# Mutating a nanobody against a DUF732 domain-containing protein

The target was a DUF732 domain-containing protein from Geodermatophilus sabuli.

Target sequence: MPIPAPGQTEAEARDEAYLRILAQRPNLSTDATRLFDLADVTCRGFVTGGTGEDVAADLLDRGLSGADASFVAALATYAYCPLFFEDVVYL

Starting nanobody, numbered sequentially along the chain: QVQLVESGGGLVQPRGSLRLSCAASGFTSRIIFMSWYRQAPGKEREMVSTIFRVPGFTNYSDSVKGRFTISRDNAKNTVYLHMNSLKPEDTAVYYCNAETWNTSPWGQGTQVTVSS

Predicted complex (target, then binder):
Amino acid sequence: MPIPAPGQTEAEARDEAYLRILAQRPNLSTDATRLFDLADVTCRGFVTGGTGEDVAADLLDRGLSGADASFVAALATYAYCPLFFEDVVYL
Amino acid sequence: QVQLVESGGGLVQPRGSLRLSCAASGFTSRIIFMSWYRQAPGKEREMVSTIFRVPGFTNYSDSVKGRFTISRDNAKNTVYLHMNSLKPEDTAVYYCNAETWNTSPWGQGTQVTVSS
Repeated sequence: MPIPAPGQTEAEARDEAYLRILAQRPNLSTDATRLFDLADVTCRGFVTGGTGEDVAADLLDRGLSGADASFVAALATYAYCPLFFEDVVYL
Repeated sequence: QVQLVESGGGLVQPRGSLRLSCAASGFTSRIIFMSWYRQAPGKEREMVSTIFRVPGFTNYSDSVKGRFTISRDNAKNTVYLHMNSLKPEDTAVYYCNAETWNTSPWGQGTQVTVSS
């Protein structure tokens, strides 16, 4: 987990890091709302009983390349729903 | 506070092989994943491969799948990119990147040239 700046919550620091990491990938959207939606799709997919393959398919349907879909799923689970990190499949 | 040094680049013939290394130093226990990126002249930088420190998740771009393998030696704080079946299209400066949640340092880059 990131170390929060003075006056920053842990959740705010995590959200900021999530966006910064994804911004380094040139083919992903730079819109924060879209990027957080990808994390929500990922974690809700697992929480509702989906497989790694189900989550990957949902991310591909959102227009991501296979590599970006796998990376987003890995980062989103690591940051927001870590119990599911080992369920992520790579494409 | 993390420093990265790439090595192993050079000139290689098509269908040849090369191993790149990225040695990390400093607060290396804070690294959550390391990546290789590359940038050819006149092109945007692209992701090549990523490896998470735990539990060994690896990821590859479509252009390198089946030809490149990323690996890690945690004792040496070093990540390797094993490149096989090299093509002229793989010619680029290869950059190592590490992520610590708070910072994302880059190495200086190492040139790989595959003769045409």

All the structures and binding outcomes here were computed by a model, not measured.

## T58W and N102Q

Introduced into the starting design, T58W and N102Q boosted predicted binding. In CDR2, the broad ring of Trp58 rested against the target's Tyr90, which threonine had only grazed. In CDR3, Gln102 gave up asparagine's packing on target Pro2 and Ile3 and its hydrogen bond to the Ile3 backbone. The aromatic contact may have outweighed that loss, though neither mutation was tested alone. This mutant became the incumbent, the best design so far.

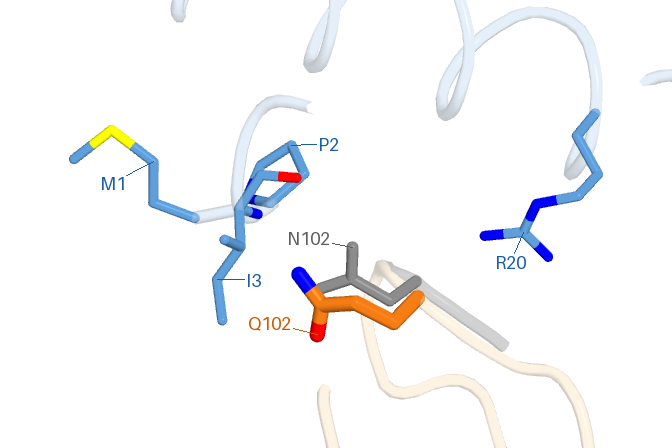
N102Q beside target Met1, Pro2, Ile3 and Arg20, with the old side chain gray, the new one orange and target residues blue. Only one of the repeated predictions is pictured each time, with dashes for its possible hydrogen bonds; the description keeps to bonds found in a majority of the models.

## F52N, F57Y and N59T

The predicted outcome for F52N, F57Y and N59T, compared with the incumbent, was a large loss, with no reliable binding pose. The binder's Phe52 and Phe57 had covered a mostly hydrophobic target patch including Phe71, Ala74 and Phe85, while its Asn59 had hydrogen-bonded to the backbone of target Ala67. Disturbing all three CDR2 positions together may have undone this side of the interface.

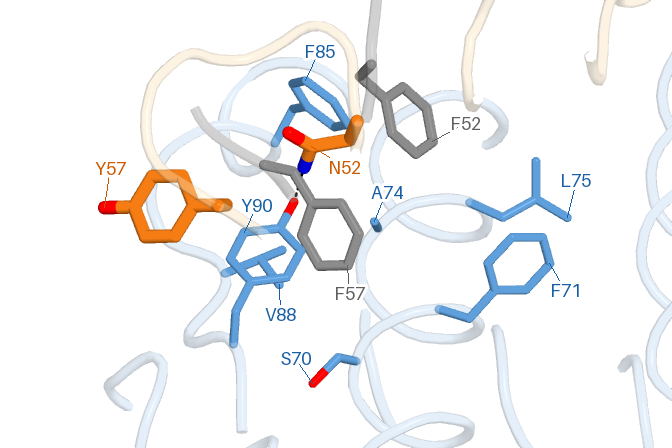
F57Y and F52N near target Phe71, Ala74, Phe85 and Tyr90.

## F33T and G56R

F33T and G56R produced much weaker predicted binding, and the model could not place the mutant confidently. Phe33 in CDR1 had lain against target Ile21 and Phe71, a surface that a small threonine would struggle to cover. Gly56 in CDR2 had made a backbone hydrogen bond to target Tyr90, possibly helped by glycine's flexibility. Either change could have been responsible.

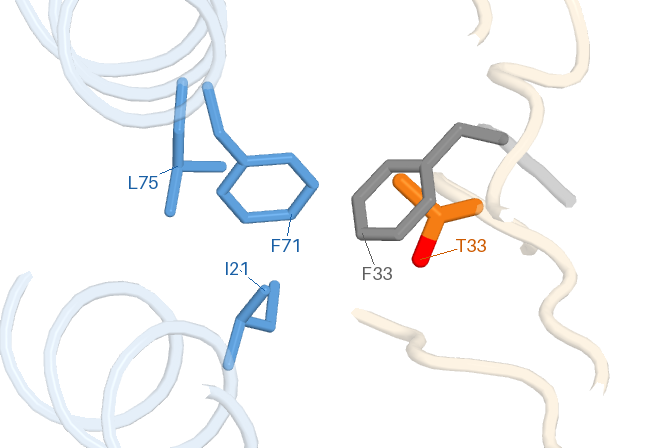
F33T with target Ile21, Phe71 and Leu75.

## I32S, W58D and S104Q

With I32S, W58D and S104Q, the modelled complex weakened sharply and its arrangement became uncertain. The binder's Ile32 and Trp58 had leaned on target Tyr78 and Tyr90, respectively, and its Ser104 had hydrogen-bonded to target Arg20. Small polar side chains offer tyrosine rings little surface, a plausible cost, although the longer glutamine may also have fitted poorly.

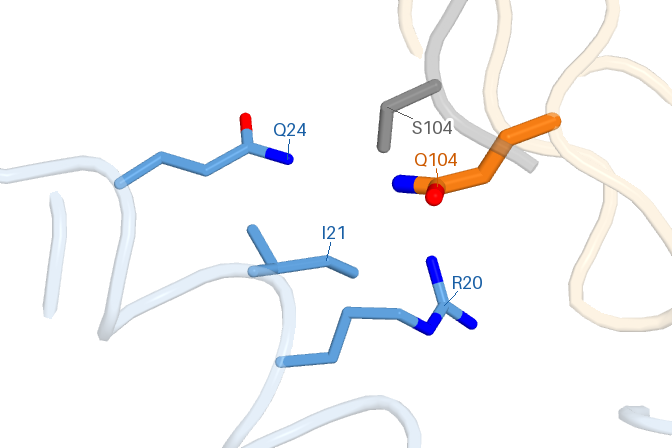
S104Q near target Arg20, Ile21 and Gln24.

## W58M and E99M

Here W58M and E99M lowered predicted binding greatly, leaving no trustworthy pose. Glu99 in CDR3 had formed a salt bridge with target Arg20 and touched Ile21. Methionine could supply neither its negative charge nor the flat ring that the binder's Trp58 had set against target Tyr90.

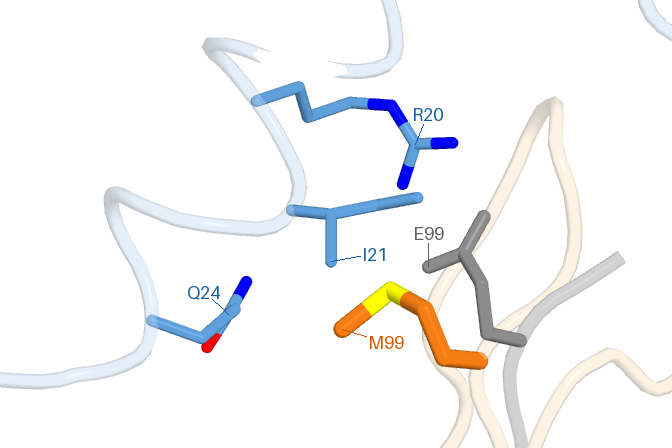
E99M alongside target Arg20, Ile21 and Gln24.

## F57W and T103W

Swapped into the incumbent, F57W and T103W impaired predicted binding. The binder's Trp57 kept phenylalanine's contacts with target Ala74, Phe85, Val88 and Tyr90 but lost Ser70 and Phe71, suggesting that the larger ring sat less well against that helix. In CDR3, Trp103 merely brushed target Arg20, as threonine had.

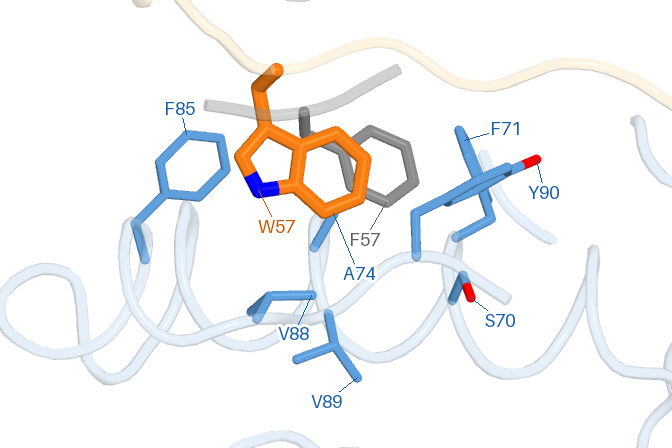
F57W among target Ser70, Phe71, Ala74, Phe85, Val88 and Tyr90.

## V54M and W101D

For V54M and W101D, the computed result was a heavy loss against the incumbent, without a dependable pose. Trp101 in CDR3 had nestled among target Met1, Pro2, Ala17, Ile21, Tyr78 and Ala79. A small, charged aspartate would be ill suited to that hydrophobic pocket and was the likelier cause. However, Val54 in CDR2, which had contacted target Tyr78 and Phe85, changed too.

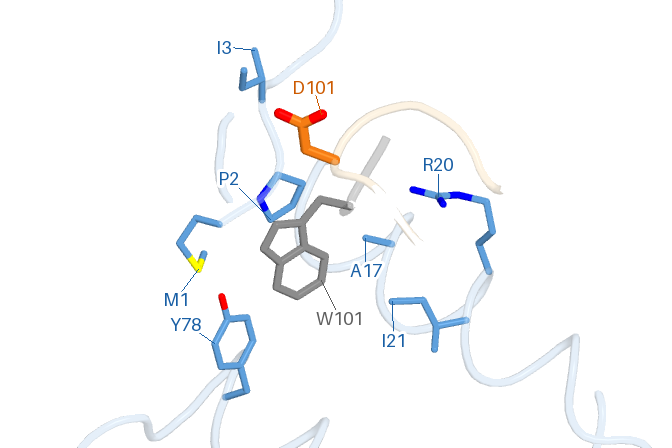
W101D amid target Met1, Pro2, Ala17, Ile21 and Tyr78.

## F52R, P55G, N97L and T103D

F52R, P55G, N97L and T103D together produced tighter predicted binding. In CDR2, Arg52 kept only target Phe85 among phenylalanine's partners, and Gly55 lost proline's faint contacts. The binder's Phe33 left target Ile21 and gained Ala74 and Leu75, perhaps using the vacated room.

In CDR3, Leu97 settled against target Gln24, which asparagine had scarcely reached, and framework Tyr37 hydrogen-bonded to the Gln24 backbone. The binder's Asp103 made a backbone hydrogen bond to target Arg20, whose positive charge may also have suited an acidic neighbor. All four mutations were carried forward.

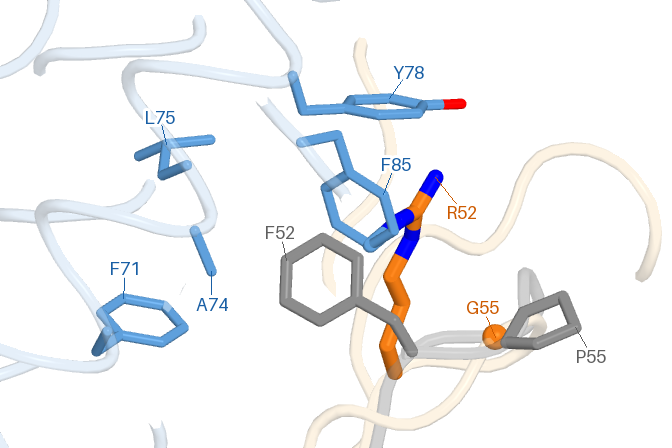
F52R and P55G near target Phe71, Ala74, Leu75, Tyr78 and Phe85.

## I32L and E99D

Owing to I32L and E99D, the modelled complex strengthened. Leu32 in CDR1 lay against target Tyr78 just as isoleucine had. Asp99 in CDR3 kept target Ile21 but lost the salt bridge to Arg20. The contacts did not explain the gain, though they suggested that the bridge was dispensable here. This mutant became the incumbent.

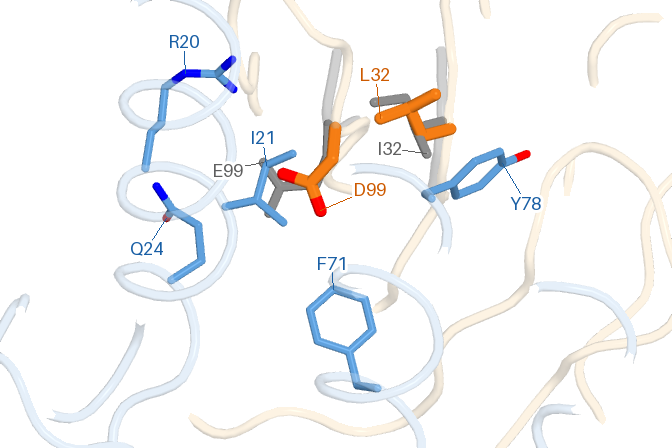
E99D and I32L with target Arg20, Ile21 and Tyr78.

## R30S and D99E

Here R30S and D99E kept predicted binding about steady. Arg30 in CDR1 had only skimmed target Ile3, so serine had little to lose. The binder's restored Glu99 touched target Ile21 as aspartate had, without recovering the salt bridge. The incumbent stayed.

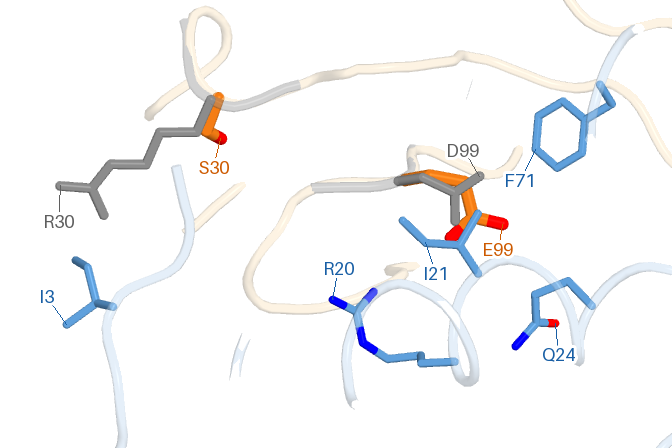
D99E and R30S beside target Ile3, Arg20 and Ile21.

## V54K and D99E

Placed in the incumbent, V54K and D99E did not appreciably alter predicted binding. By this stage the binder's Val54 hardly reached target Tyr78, and lysine made no lasting contact, which probably explained why a charge was tolerated. Binder position 99 met target Ile21 with either acid. Neither mutation was kept.

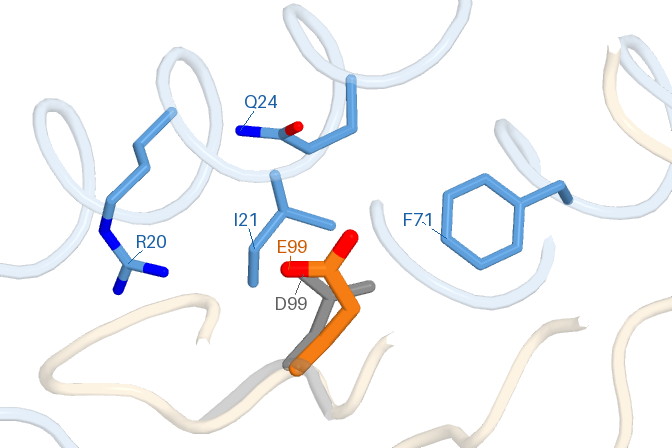
D99E near target Arg20, Ile21, Gln24 and Phe71.

## W58T and D99E

The predicted outcome for W58T and D99E, relative to the incumbent, was a wash. The binder's Trp58 now only grazed target Tyr90, as did threonine, while its Glu99 kept the contact with target Ile21. Whatever the tryptophan had contributed earlier, it seemed to matter little in this background. The incumbent stood.

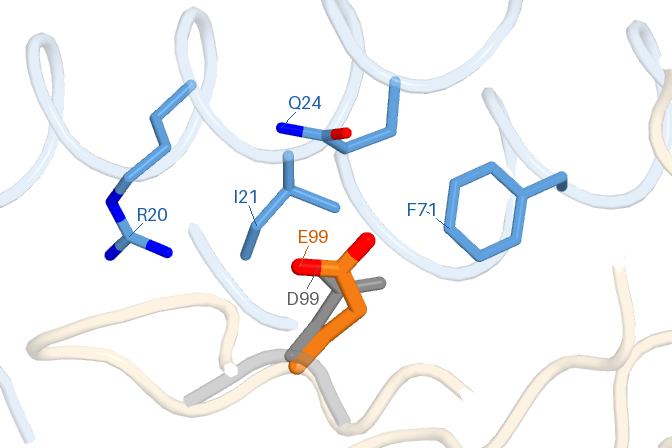
D99E with target Arg20, Ile21, Gln24 and Phe71.

## W58T, L97N and D103T

W58T, L97N and D103T produced far weaker predicted binding. The binder's Asn97 traded leucine's packing on target Gln24 for a hydrogen bond, and its Thr103 kept the backbone bond to target Arg20 but lacked the negative charge. Binder Tyr37 lost its bond to target Gln24, and binder Phe33 lost target Leu75. Since W58T had been tolerated alongside D99E, suspicion fell on the two CDR3 reversions.

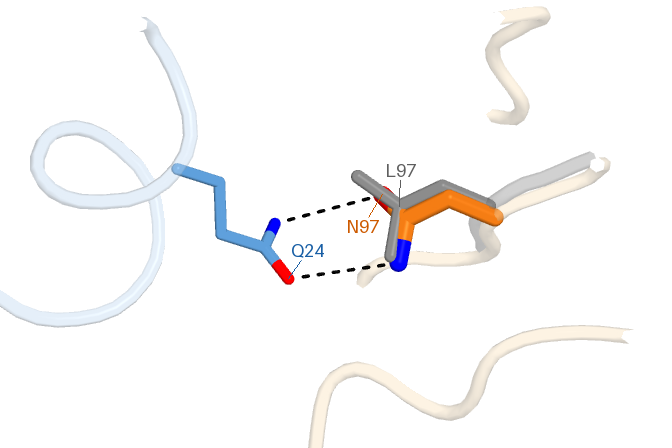
L97N beside target Gln24.

## R30F, F33L, D99V and T100D

Under R30F, F33L, D99V and T100D, the modelled complex weakened severely, and no convincing pose emerged. The binder's Phe33 had spanned target Phe71, Ala74, Leu75 and Tyr78, which leucine might cover less fully. Its Asp99 had touched target Ile21, its Thr100 had made a backbone hydrogen bond to target Arg20, and its Arg30 had been peripheral. No single cause could be separated out.

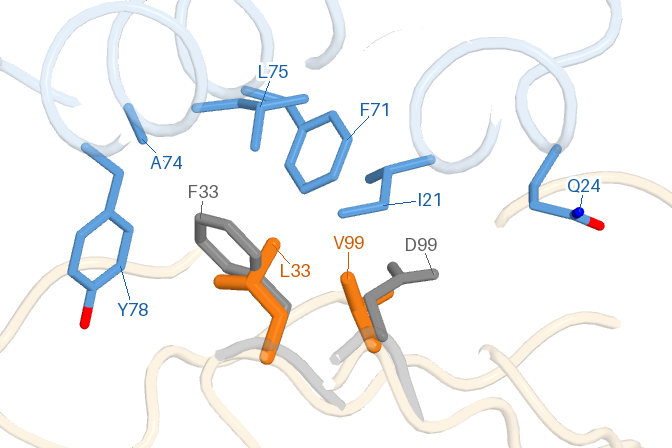
F33L and D99V laid onto the incumbent's pose, near target Ile21, Phe71, Ala74, Leu75 and Tyr78.

## R53P, V54K and D99E

Here R53P, V54K and D99E raised predicted binding. Neither Pro53 nor Lys54 in CDR2 held a steady target contact, and the binder's Glu99 remained against target Ile21. New hydrogen bonds joined the binder's Phe57 backbone to target Tyr90 and framework Trp106 to target Gln24. Because V54K and D99E together had been neutral, the difference pointed to proline, which may have stiffened the loop in a useful shape. All three mutations entered the incumbent.

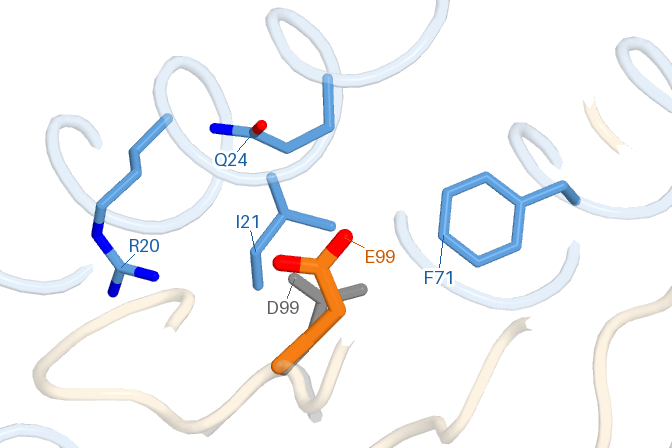
D99E in the vicinity of target Arg20, Ile21, Gln24 and Phe71.

## G56Y and D103W

Swapped into the incumbent, G56Y and D103W badly impaired predicted binding. The binder's Tyr56 and Trp103 retained their backbone hydrogen bonds to target Tyr90 and Arg20, respectively, while its Ser104 stopped packing against target Gln24. That small change hardly explained so large a drop. Losing glycine's flexibility or aspartate's charge may have mattered.

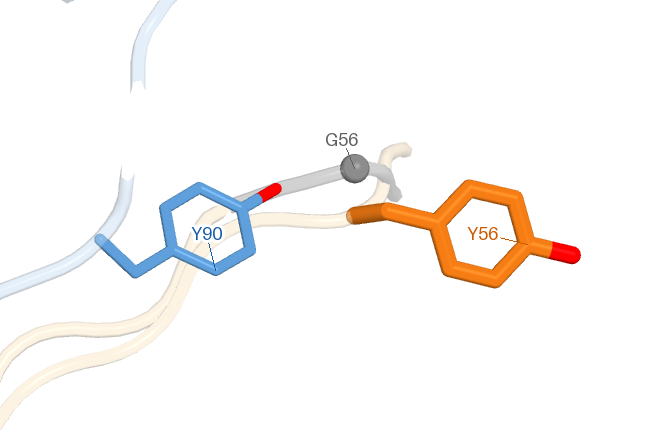
G56Y next to target Tyr90.

## R52F and Q102N

Against the incumbent, the predicted result of R52F and Q102N was a large loss. The binder's Phe52 contacted target Phe71 and Ala74 instead of arginine's partner, Phe85. Meanwhile binder Phe57 lost target Phe71 and binder Trp58 lost target Tyr90, so the restored ring may have displaced its neighbors. In CDR3, Asn102 only brushed target Ile3, where glutamine had by then made firm contact. These original residues apparently no longer suited their surroundings as a pair.

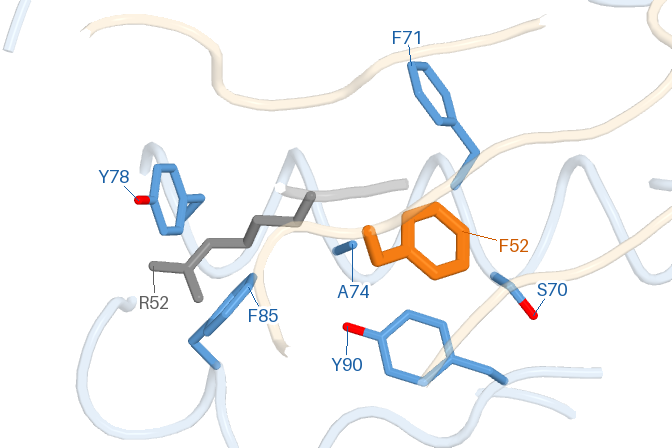
R52F among target Phe71, Ala74, Tyr78, Phe85 and Tyr90.

## E99D and T100E

E99D and T100E produced weaker predicted binding. In CDR3, Asp99 still touched target Ile21 and Glu100 kept the backbone hydrogen bond to target Arg20, but the binder's distant Phe57 lost its bond to target Tyr90. The two acids had seemed interchangeable at position 99, making T100E the likelier cause, although the local contacts gave no reason.

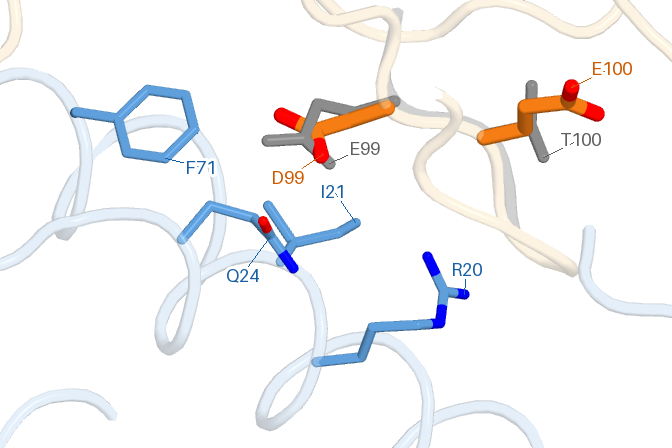
E99D and T100E near target Arg20, Ile21 and Gln24.

## What the target wants from a binder

The best design was the incumbent established by R53P, V54K and D99E. It had a confidently modelled interface and far better predicted binding than the start, from which it differed by I32L, F52R, R53P, V54K, P55G, T58W, N97L, N102Q and T103D.

Final sequence: QVQLVESGGGLVQPRGSLRLSCAASGFTSRILFMSWYRQAPGKEREMVSTIRPKGGFWNYSDSVKGRFTISRDNAKNTVYLHMNSLKPEDTAVYYCLAETWQDSPWGQGTQVTVSS

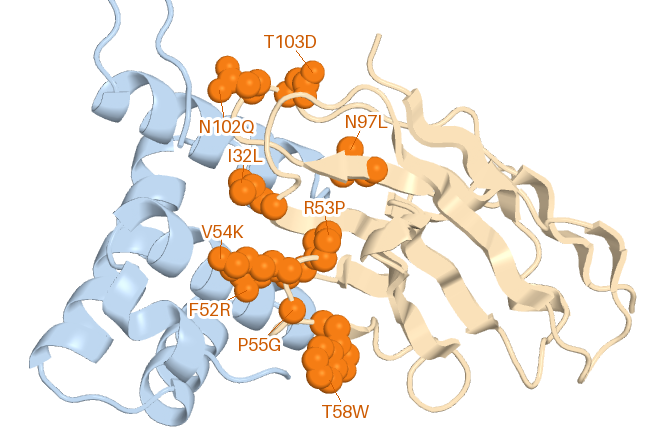
The whole final complex, with the target pale blue, the binder pale orange and side chains that differ from the start as orange spheres.

The predictions favored hydrophobic coverage of the target's helices. The binder's Trp101 filled the pocket around target Pro2, Ala17, Tyr78 and Ala79, its Phe33 and Phe57 shared target Phe71 and Ala74, and its Leu32 met target Tyr78. They also favored a polar edge, with the backbone of binder residues 100, 101 and 103 bonded to target Arg20, and Leu97 and framework residues gathered around target Gln24.

Either acid served at binder position 99. In CDR2, the preferred combination included Arg52, Pro53 and Gly56, while positions 30, 54 and 58 tolerated some change in later designs.

The predictions argued against replacing Phe33, Phe57 or Trp101, removing the charge at 99, or adding bulk at 56 or 103 of the binder. Each of those changes came with other mutations, so they remain warnings about combinations rather than verdicts on single residues.